The surface this binder covers is a helical face of a spore coat protein from Bacillales, where leucines, valines and alanines lie among polar and charged side chains. The binder was a helical miniprotein of 78 residues. All structures and binding effects described here were predicted by computation, and none was measured in an experiment.

The target sequence: MTKHLGIHEALELHEYLAFKNVCLTKSALMSKLAVDEELKAILEADAETGVRHIQTLQEFFTDRGSEE

The starting binder: NRERRERMKRLLSPQLPVIVSTLLSILREINPLFGMSEKEIREIAIKTAVELGKLLEPELSDKEVEELAKKAVDQQMN

Structure prediction before any mutation:
């Protein structure tokens, strides 16, 4: 990302990142506890998606115009 | 890429308290069904936080993630 975030955007994104971490934590923990294989697969897929979303969001904080 | 890894470590450090707070909340909520001791809750929370930290920041070493996870769990259980 080469554009800077405004202060309001940064605050909203920070709150959204916290929300995504909560969701990831829930799906990851529940997948470990699930016995039903179909439910476990659903929770694992959700956790995989969550990891990718969080990594993308983290790049906005890391790459705010500093890569170039 | 040392600079990138150090930036990623600084990003993971603030996220771990959120992860750990969530883990402890869930574990304590379900505990009437499982009967876990505080020691068992701590161990599960650390193990899960380490696994999530490694998934989120694969460039960090296992020891770096473990240290961050243990610190976060212990800070919230005291």

Each variant was made from the best design so far and compared with it. Replacements always refer to the binder.

## Variant 1: R7I

R7I left the binder about on par with the starting design in predicted binding. The start could not be placed reliably on the target, so there were no old contacts to compare. The new isoleucine, in the first helix, only grazed the target's T62, and it was not kept.

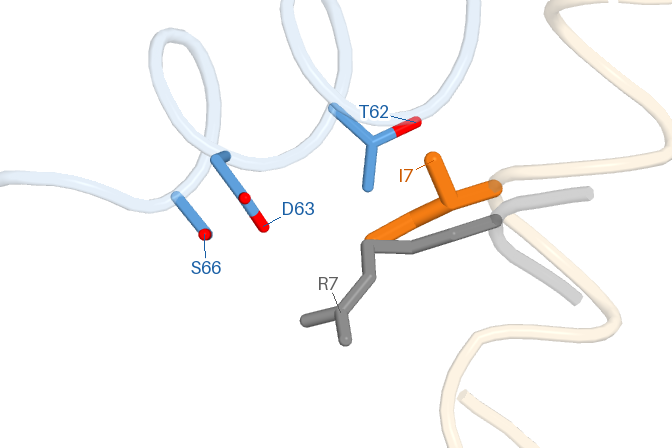
R7I near the target's T62, D63 and S66, with the old side chain in gray, the new one in orange and target residues in blue. These views use one predicted model apiece and draw its polar contacts as dashes; the discussion ignores those that don't recur across predictions.

## Variant 2: I19S/I26Q/L56K

After I19S/I26Q/L56K, the binder showed a loss in predicted affinity. Hydrophobic side chains in the first and second helices had become polar or charged, which may have removed useful packing surface. Neither design had a dependable placement, however, so contacts could not explain the loss. The starting design stayed.

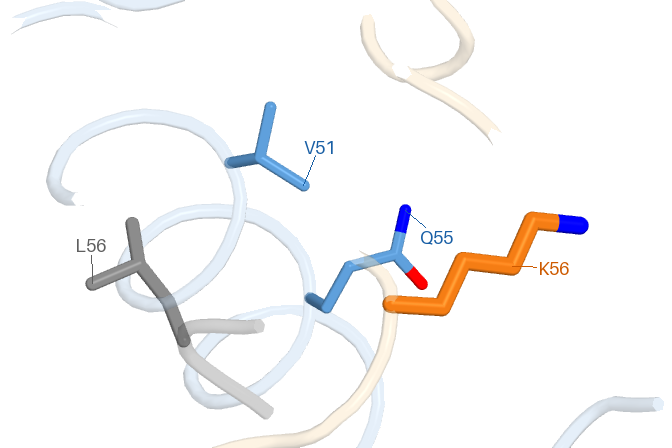
L56K near the target's V51 and Q55, with the old binder laid onto the new pose.

## Variant 3: T48I

When T48I went into the binder, predicted affinity rose sharply. The binder now took up a definite position, with I48 in its second helix resting against the target's K32.

Why would a greasy residue suit a lysine? Lysine carries its charge at the end of a hydrocarbon stalk, and exchanging threonine's hydroxyl for an ethyl group plausibly gave that stalk a better partner. T48I was carried forward.

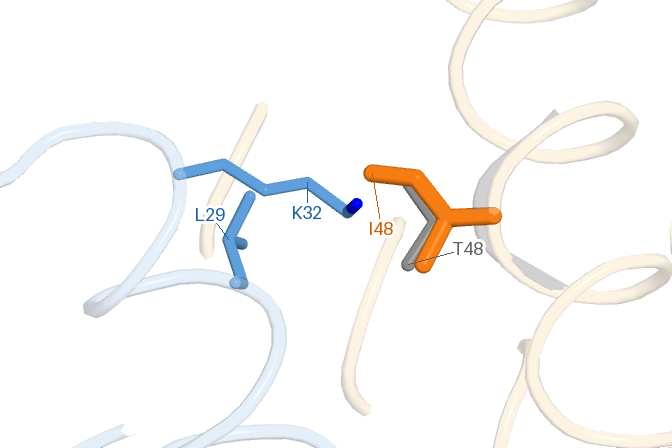
T48I with the target's L29 and K32.

## Variant 4: E29Q/R42K/A45V

The E29Q/R42K/A45V variant was predicted to engage the target more strongly than the best design so far. None of these positions, in the first and second helices, made a lasting target contact before or after. Elsewhere, the binder's L23 and L27 settled against the target's L29, while its I19 left the target's N21. The benefit therefore seemed indirect and could not be assigned to one replacement. All three were kept.

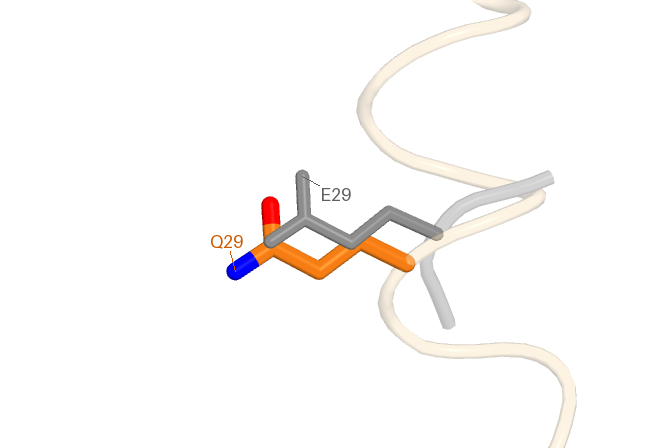
E29Q, with no target residue close enough to be drawn.

## Variant 5: L27M/E51R/P58S

With L27M/E51R/P58S, the modelled binder held the target far less firmly. L27 had lain against the target's L29, E51 had formed a salt bridge with the target's K32, and the loop residue P58 had brushed the target's Q55. Afterwards no reliable placement remained. Putting a positive arginine opposite a lysine was a likely cause, though it was not tested alone. The set was dropped.

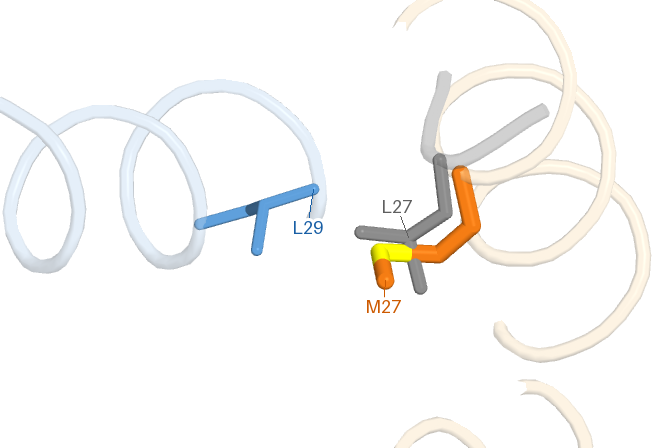
L27M beside the target's L29.

## Variant 6: R7V/L11F/L55R

Introducing R7V/L11F/L55R lowered predicted binding. R7 had rested on the target's T62, whereas valine only skimmed the target's R64. F11 kept leucine's contact with T62 and added the target's Q58. R55 preserved both the packing on the target's V51 and the backbone hydrogen bond to its Q55.

Elsewhere, the binder's I19 regained the target's N21, but its Q15 lost the target's L17. These mixed changes pointed to no single cause, and none of the replacements was kept.

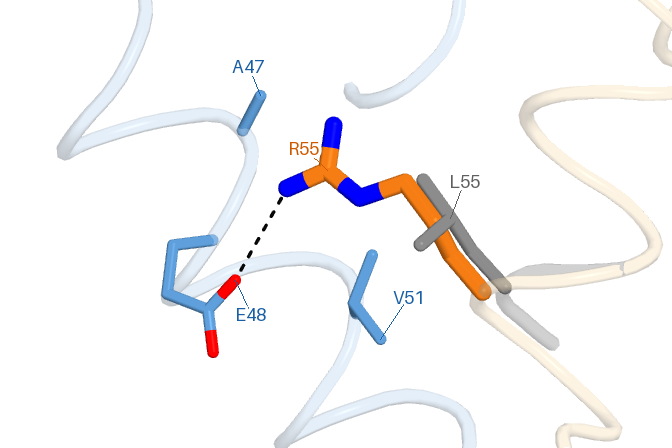
L55R with the target's A47, E48 and V51.

## Variant 7: Q15L/I26V/E57A

Q15L/I26V/E57A made the binder far inferior to the best design so far in predicted binding. Q15 had packed against the target's L17 and N21 and hydrogen-bonded to the latter. I26 had covered the target's K26 and L29, and E57, in a loop, had hydrogen-bonded to the target's Q58.

Leucine and alanine side chains cannot make those bonds, and valine has less reach than isoleucine, so any of the three could have contributed. The variant had no clear position on the target and was discarded.

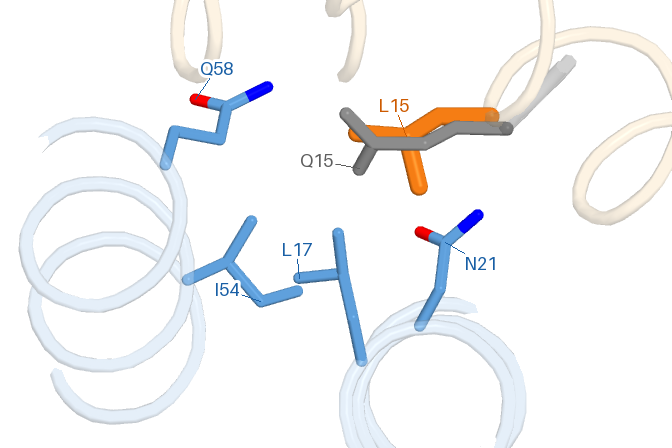
Q15L with the target's L17, N21, I54 and Q58.

## Variant 8: I26K

After I26K, the binder showed a large loss in predicted affinity and could no longer be placed with confidence. Isoleucine had offered a nonpolar surface to the target's K26 and L29. Lysine probably brought an unwelcome charge to that patch, close to another positive side chain. I26 stayed.

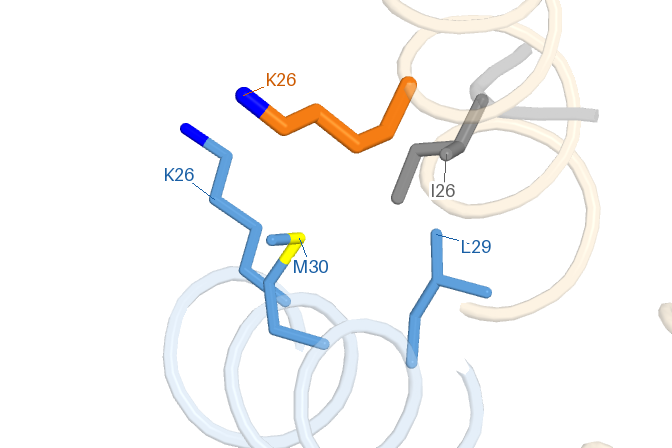
I26K with the target's K26, L29 and M30.

## Variant 9: P14I/I48R/A69V

When P14I/I48R/A69V went in, computed affinity fell steeply. R48 still packed against the target's K32, as isoleucine had, but now set like charges side by side. The binder's E51 lost its salt bridge to that lysine, and its L52 and L55 came off the target's A28 and V51.

New contacts, from the binder's R4 to the target's D63 and from its L11 to the target's Q58 and F61, did not compensate. I14 merely brushed the target's H14, and position 69, in the third helix, still had no stable contact. Repulsion at position 48 seemed the likeliest explanation, and the set was dropped.

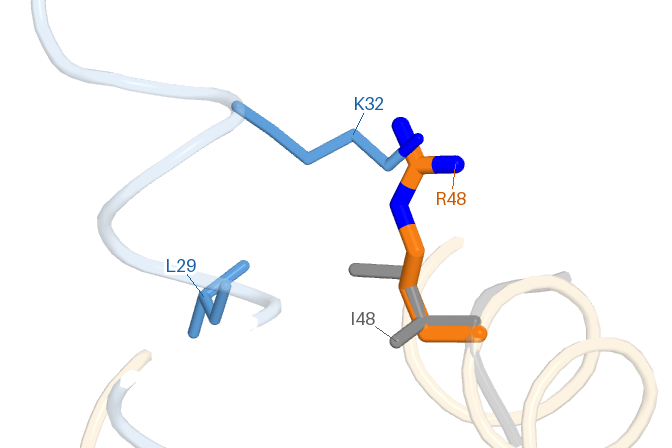
I48R with the target's L29 and K32.

## Variant 10: R2N/P14I/E43K

The R2N/P14I/E43K variant engaged the target more strongly in the prediction than the best design so far did. None of these positions touched the target steadily, before or after. Yet the binder's R7 gained a hydrogen bond to the backbone of the target's T62, and its M8 settled onto the target's Q58 and T62. Meanwhile its V18 left the target's N21, and its E57 lost the bond to Q58.

Proline disrupts helical hydrogen bonding, so removing it may have helped the first helix seat itself, but P14I was never tried alone. All three were carried forward.

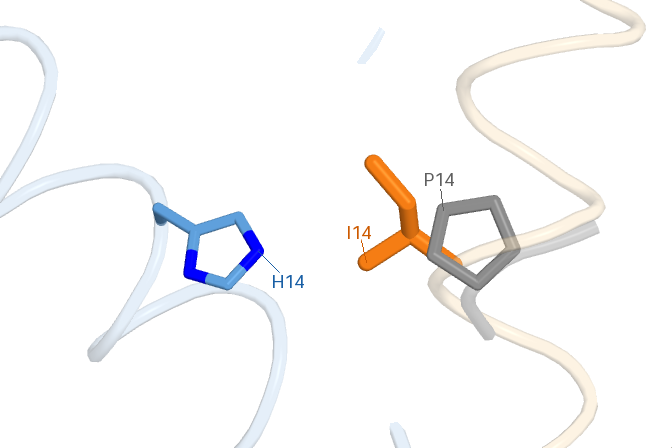
P14I near the target's H14.

## Variant 11: R4F/L23E/I30R

With R4F/L23E/I30R, the binder was predicted to hold the target far less firmly, and its placement became uncertain. Along the first helix, R4 had formed a salt bridge with the target's D63, L23 had lain on the target's T25 and L29, and I30 had just reached the target's L33. Losing a charge pair while forcing glutamate into a packed site could account for the result. The variant was set aside.

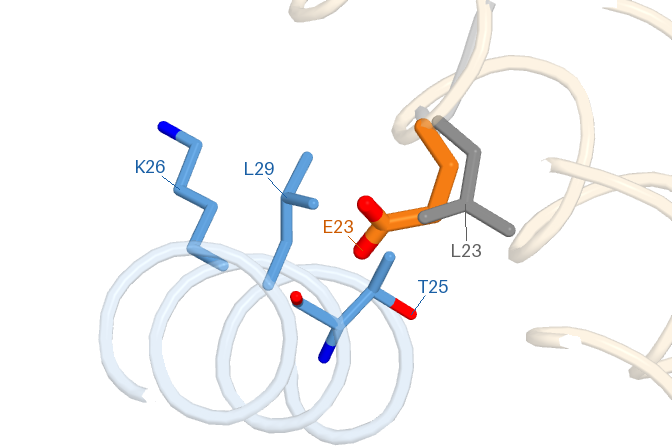
L23E with the target's T25, K26 and L29, the variant laid onto the earlier design's pose.

## Variant 12: I26N

Introducing I26N lowered predicted binding. Isoleucine's packing against the target's K26 and L29 gave way to glancing contact with those residues and the neighbouring M30, although the binder's L52 picked up the target's T25. A small polar side chain apparently covered this patch poorly. The loss was milder than with lysine, perhaps because asparagine carries no charge. I26 again stayed.

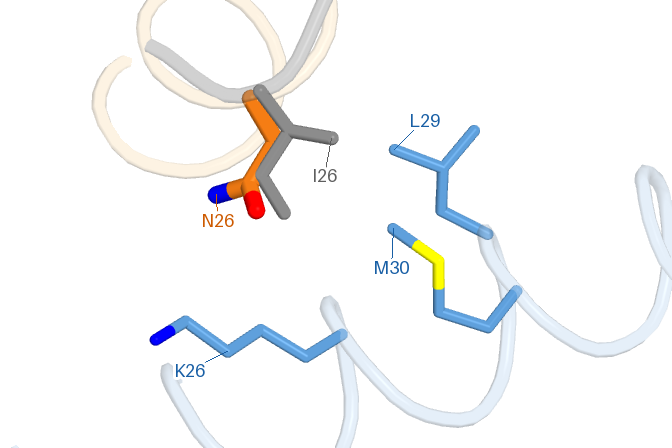
I26N with the target's K26, L29 and M30.

## Variant 13: Q15R/L52V/P58V

In predicted binding, Q15R/L52V/P58V left the binder far behind the best design so far. Q15 had nestled among the target's L17, N21 and Q58, hydrogen-bonding to N21 and Q58. L52 had covered the target's L24 and A28, while P58 lightly touched the target's Q55.

Arginine is longer than glutamine and its side chain cannot accept hydrogen bonds, and valine is shorter than leucine. Either change may have spoiled the fit, but no trustworthy placement remained to inspect. Nothing was kept.

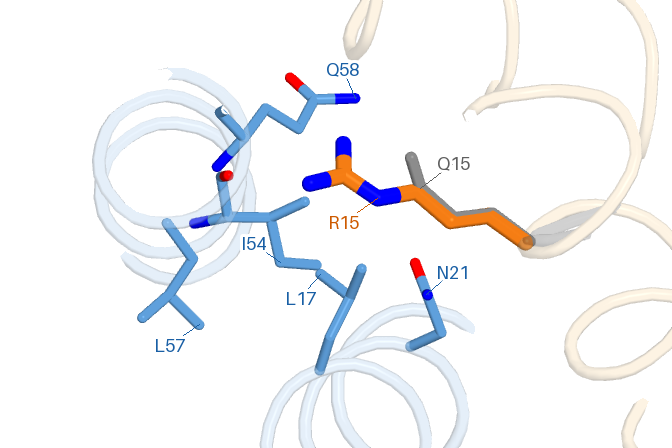
Q15R with the target's L17, N21, I54, L57 and Q58, the variant laid onto the earlier design's pose.

## Variant 14: R4M/I26L/E51D

After R4M/I26L/E51D, the binder showed a loss in computed affinity. M4 leaned on the target's R64 in place of arginine's salt bridge to D63. L26 kept isoleucine's contacts with the target's K26 and L29. D51 kept glutamate's charge but, being a methylene shorter, scarcely reached the target's K32. The binder's M8 also left the target's Q58 and T62, while its E57 regained the bond to Q58. The lost salt bridges offered a plausible explanation, and the set was dropped.

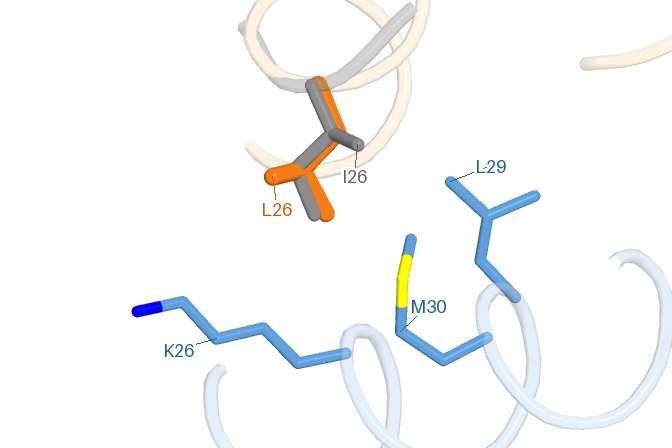
I26L with the target's K26, L29 and M30.

## Variant 15: Q75K

When Q75K went into the binder, predicted affinity roughly held. Neither glutamine nor lysine at this third-helix position made a persistent target contact, which probably explained why the added charge mattered so little. It was not adopted.

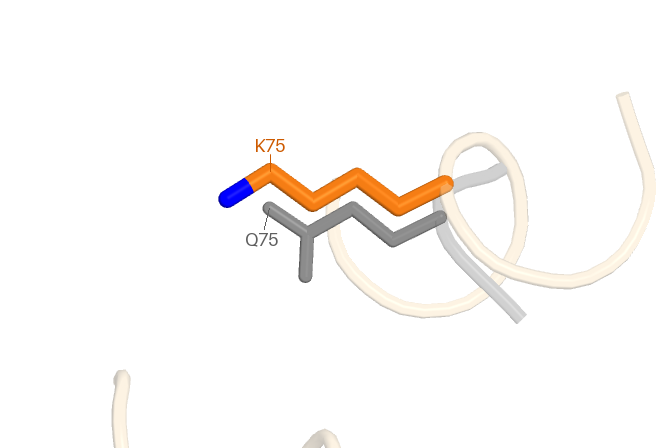
Q75K, with no target residue close enough to be drawn.

## Variant 16: R7H/I48T/E51L

The R7H/I48T/E51L variant was predicted to engage the target much less strongly than the best design so far. H7 still rested on the target's T62 but lacked arginine's hydrogen bond to its backbone, and the binder's M8 slipped off the target's Q58. T48 gave up the packing against the target's K32, and L51 traded the salt bridge for a faint touch. Releasing that lysine probably mattered, given what T48I had done alone. The variant was discarded.

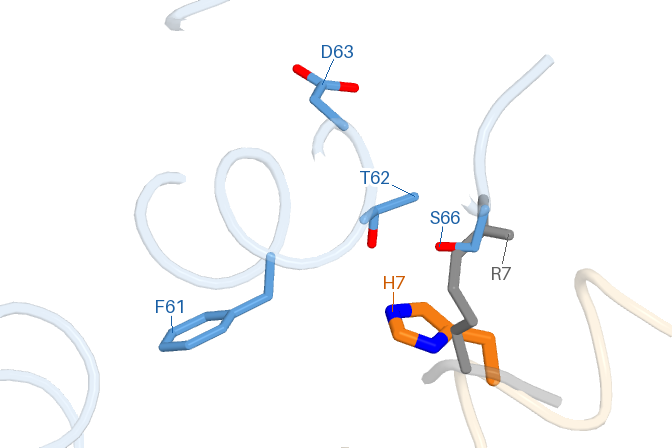
R7H with the target's F61, T62, D63 and S66.

## Variant 17: T22L

With T22L, the modelled binder held the target much less firmly. Leucine lay against the target's V22 and T25, just as threonine had. The losses came farther along the first helix, where the binder's R7, M8 and I19 stopped packing against the target's T62, Q58 and N21, respectively. The larger side chain may have acted as a wedge where the helices sat close together. T22 stayed.

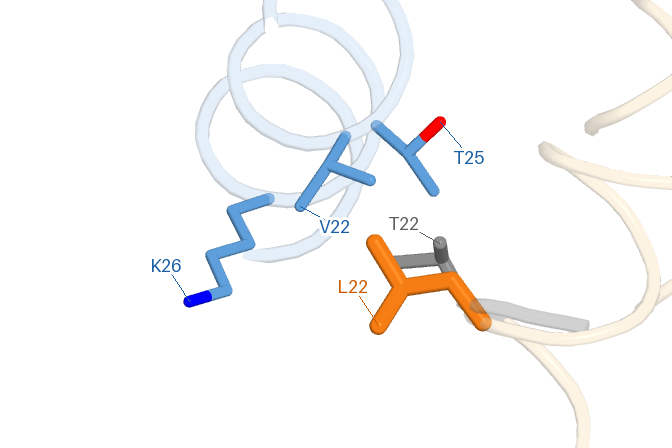
T22L with the target's V22, T25 and K26.

## The resulting design

The best design overall was variant 10, predicted to bind far better than the start and with a confidently modelled interface. It carried T48I, E29Q/R42K/A45V and R2N/P14I/E43K.

Its sequence: NNERRERMKRLLSIQLPVIVSTLLSILRQINPLFGMSEKEIKKIVIKIAVELGKLLEPELSDKEVEELAKKAVDQQMN

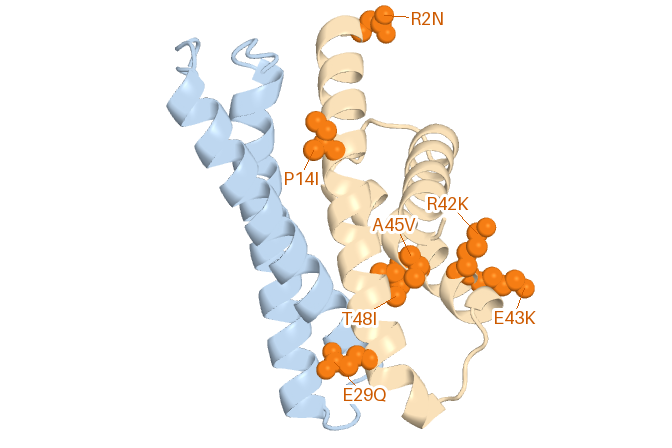
The whole final complex, with the target in pale blue, the binder in pale orange and side chains that differ from the start as orange spheres.

## What this target wants

The predictions favored a binder that met the target's K32 in complementary ways, with isoleucine at position 48 for packing and glutamate at 51 for a salt bridge. Along the same helix, the binder's L52, L55 and L56 covered the target's L24, A28, V51 and I54, although none was tested alone.

On the binder's first helix, they favored nonpolar L23, I26 and L27 around the target's L29, with the clearest evidence for I26, and a compact threonine at 22 against the target's V22 and T25. The binder's M8, L11, V18 and I19 extended the packing. Its Q15 hydrogen-bonded to the target's N21 and Q58, its R7 to the backbone of the target's T62, and its R4 paired with the target's D63, though support for these polar contacts came from grouped replacements. Positions without direct contacts were also worth varying.

The predictions argued against lysine or asparagine at binder position 26 and the bulk of leucine at 22. With less certainty, they disfavored positive charge at 48 or 51, a shorter acid at 51, a charge at 23, and giving up the glutamine at 15.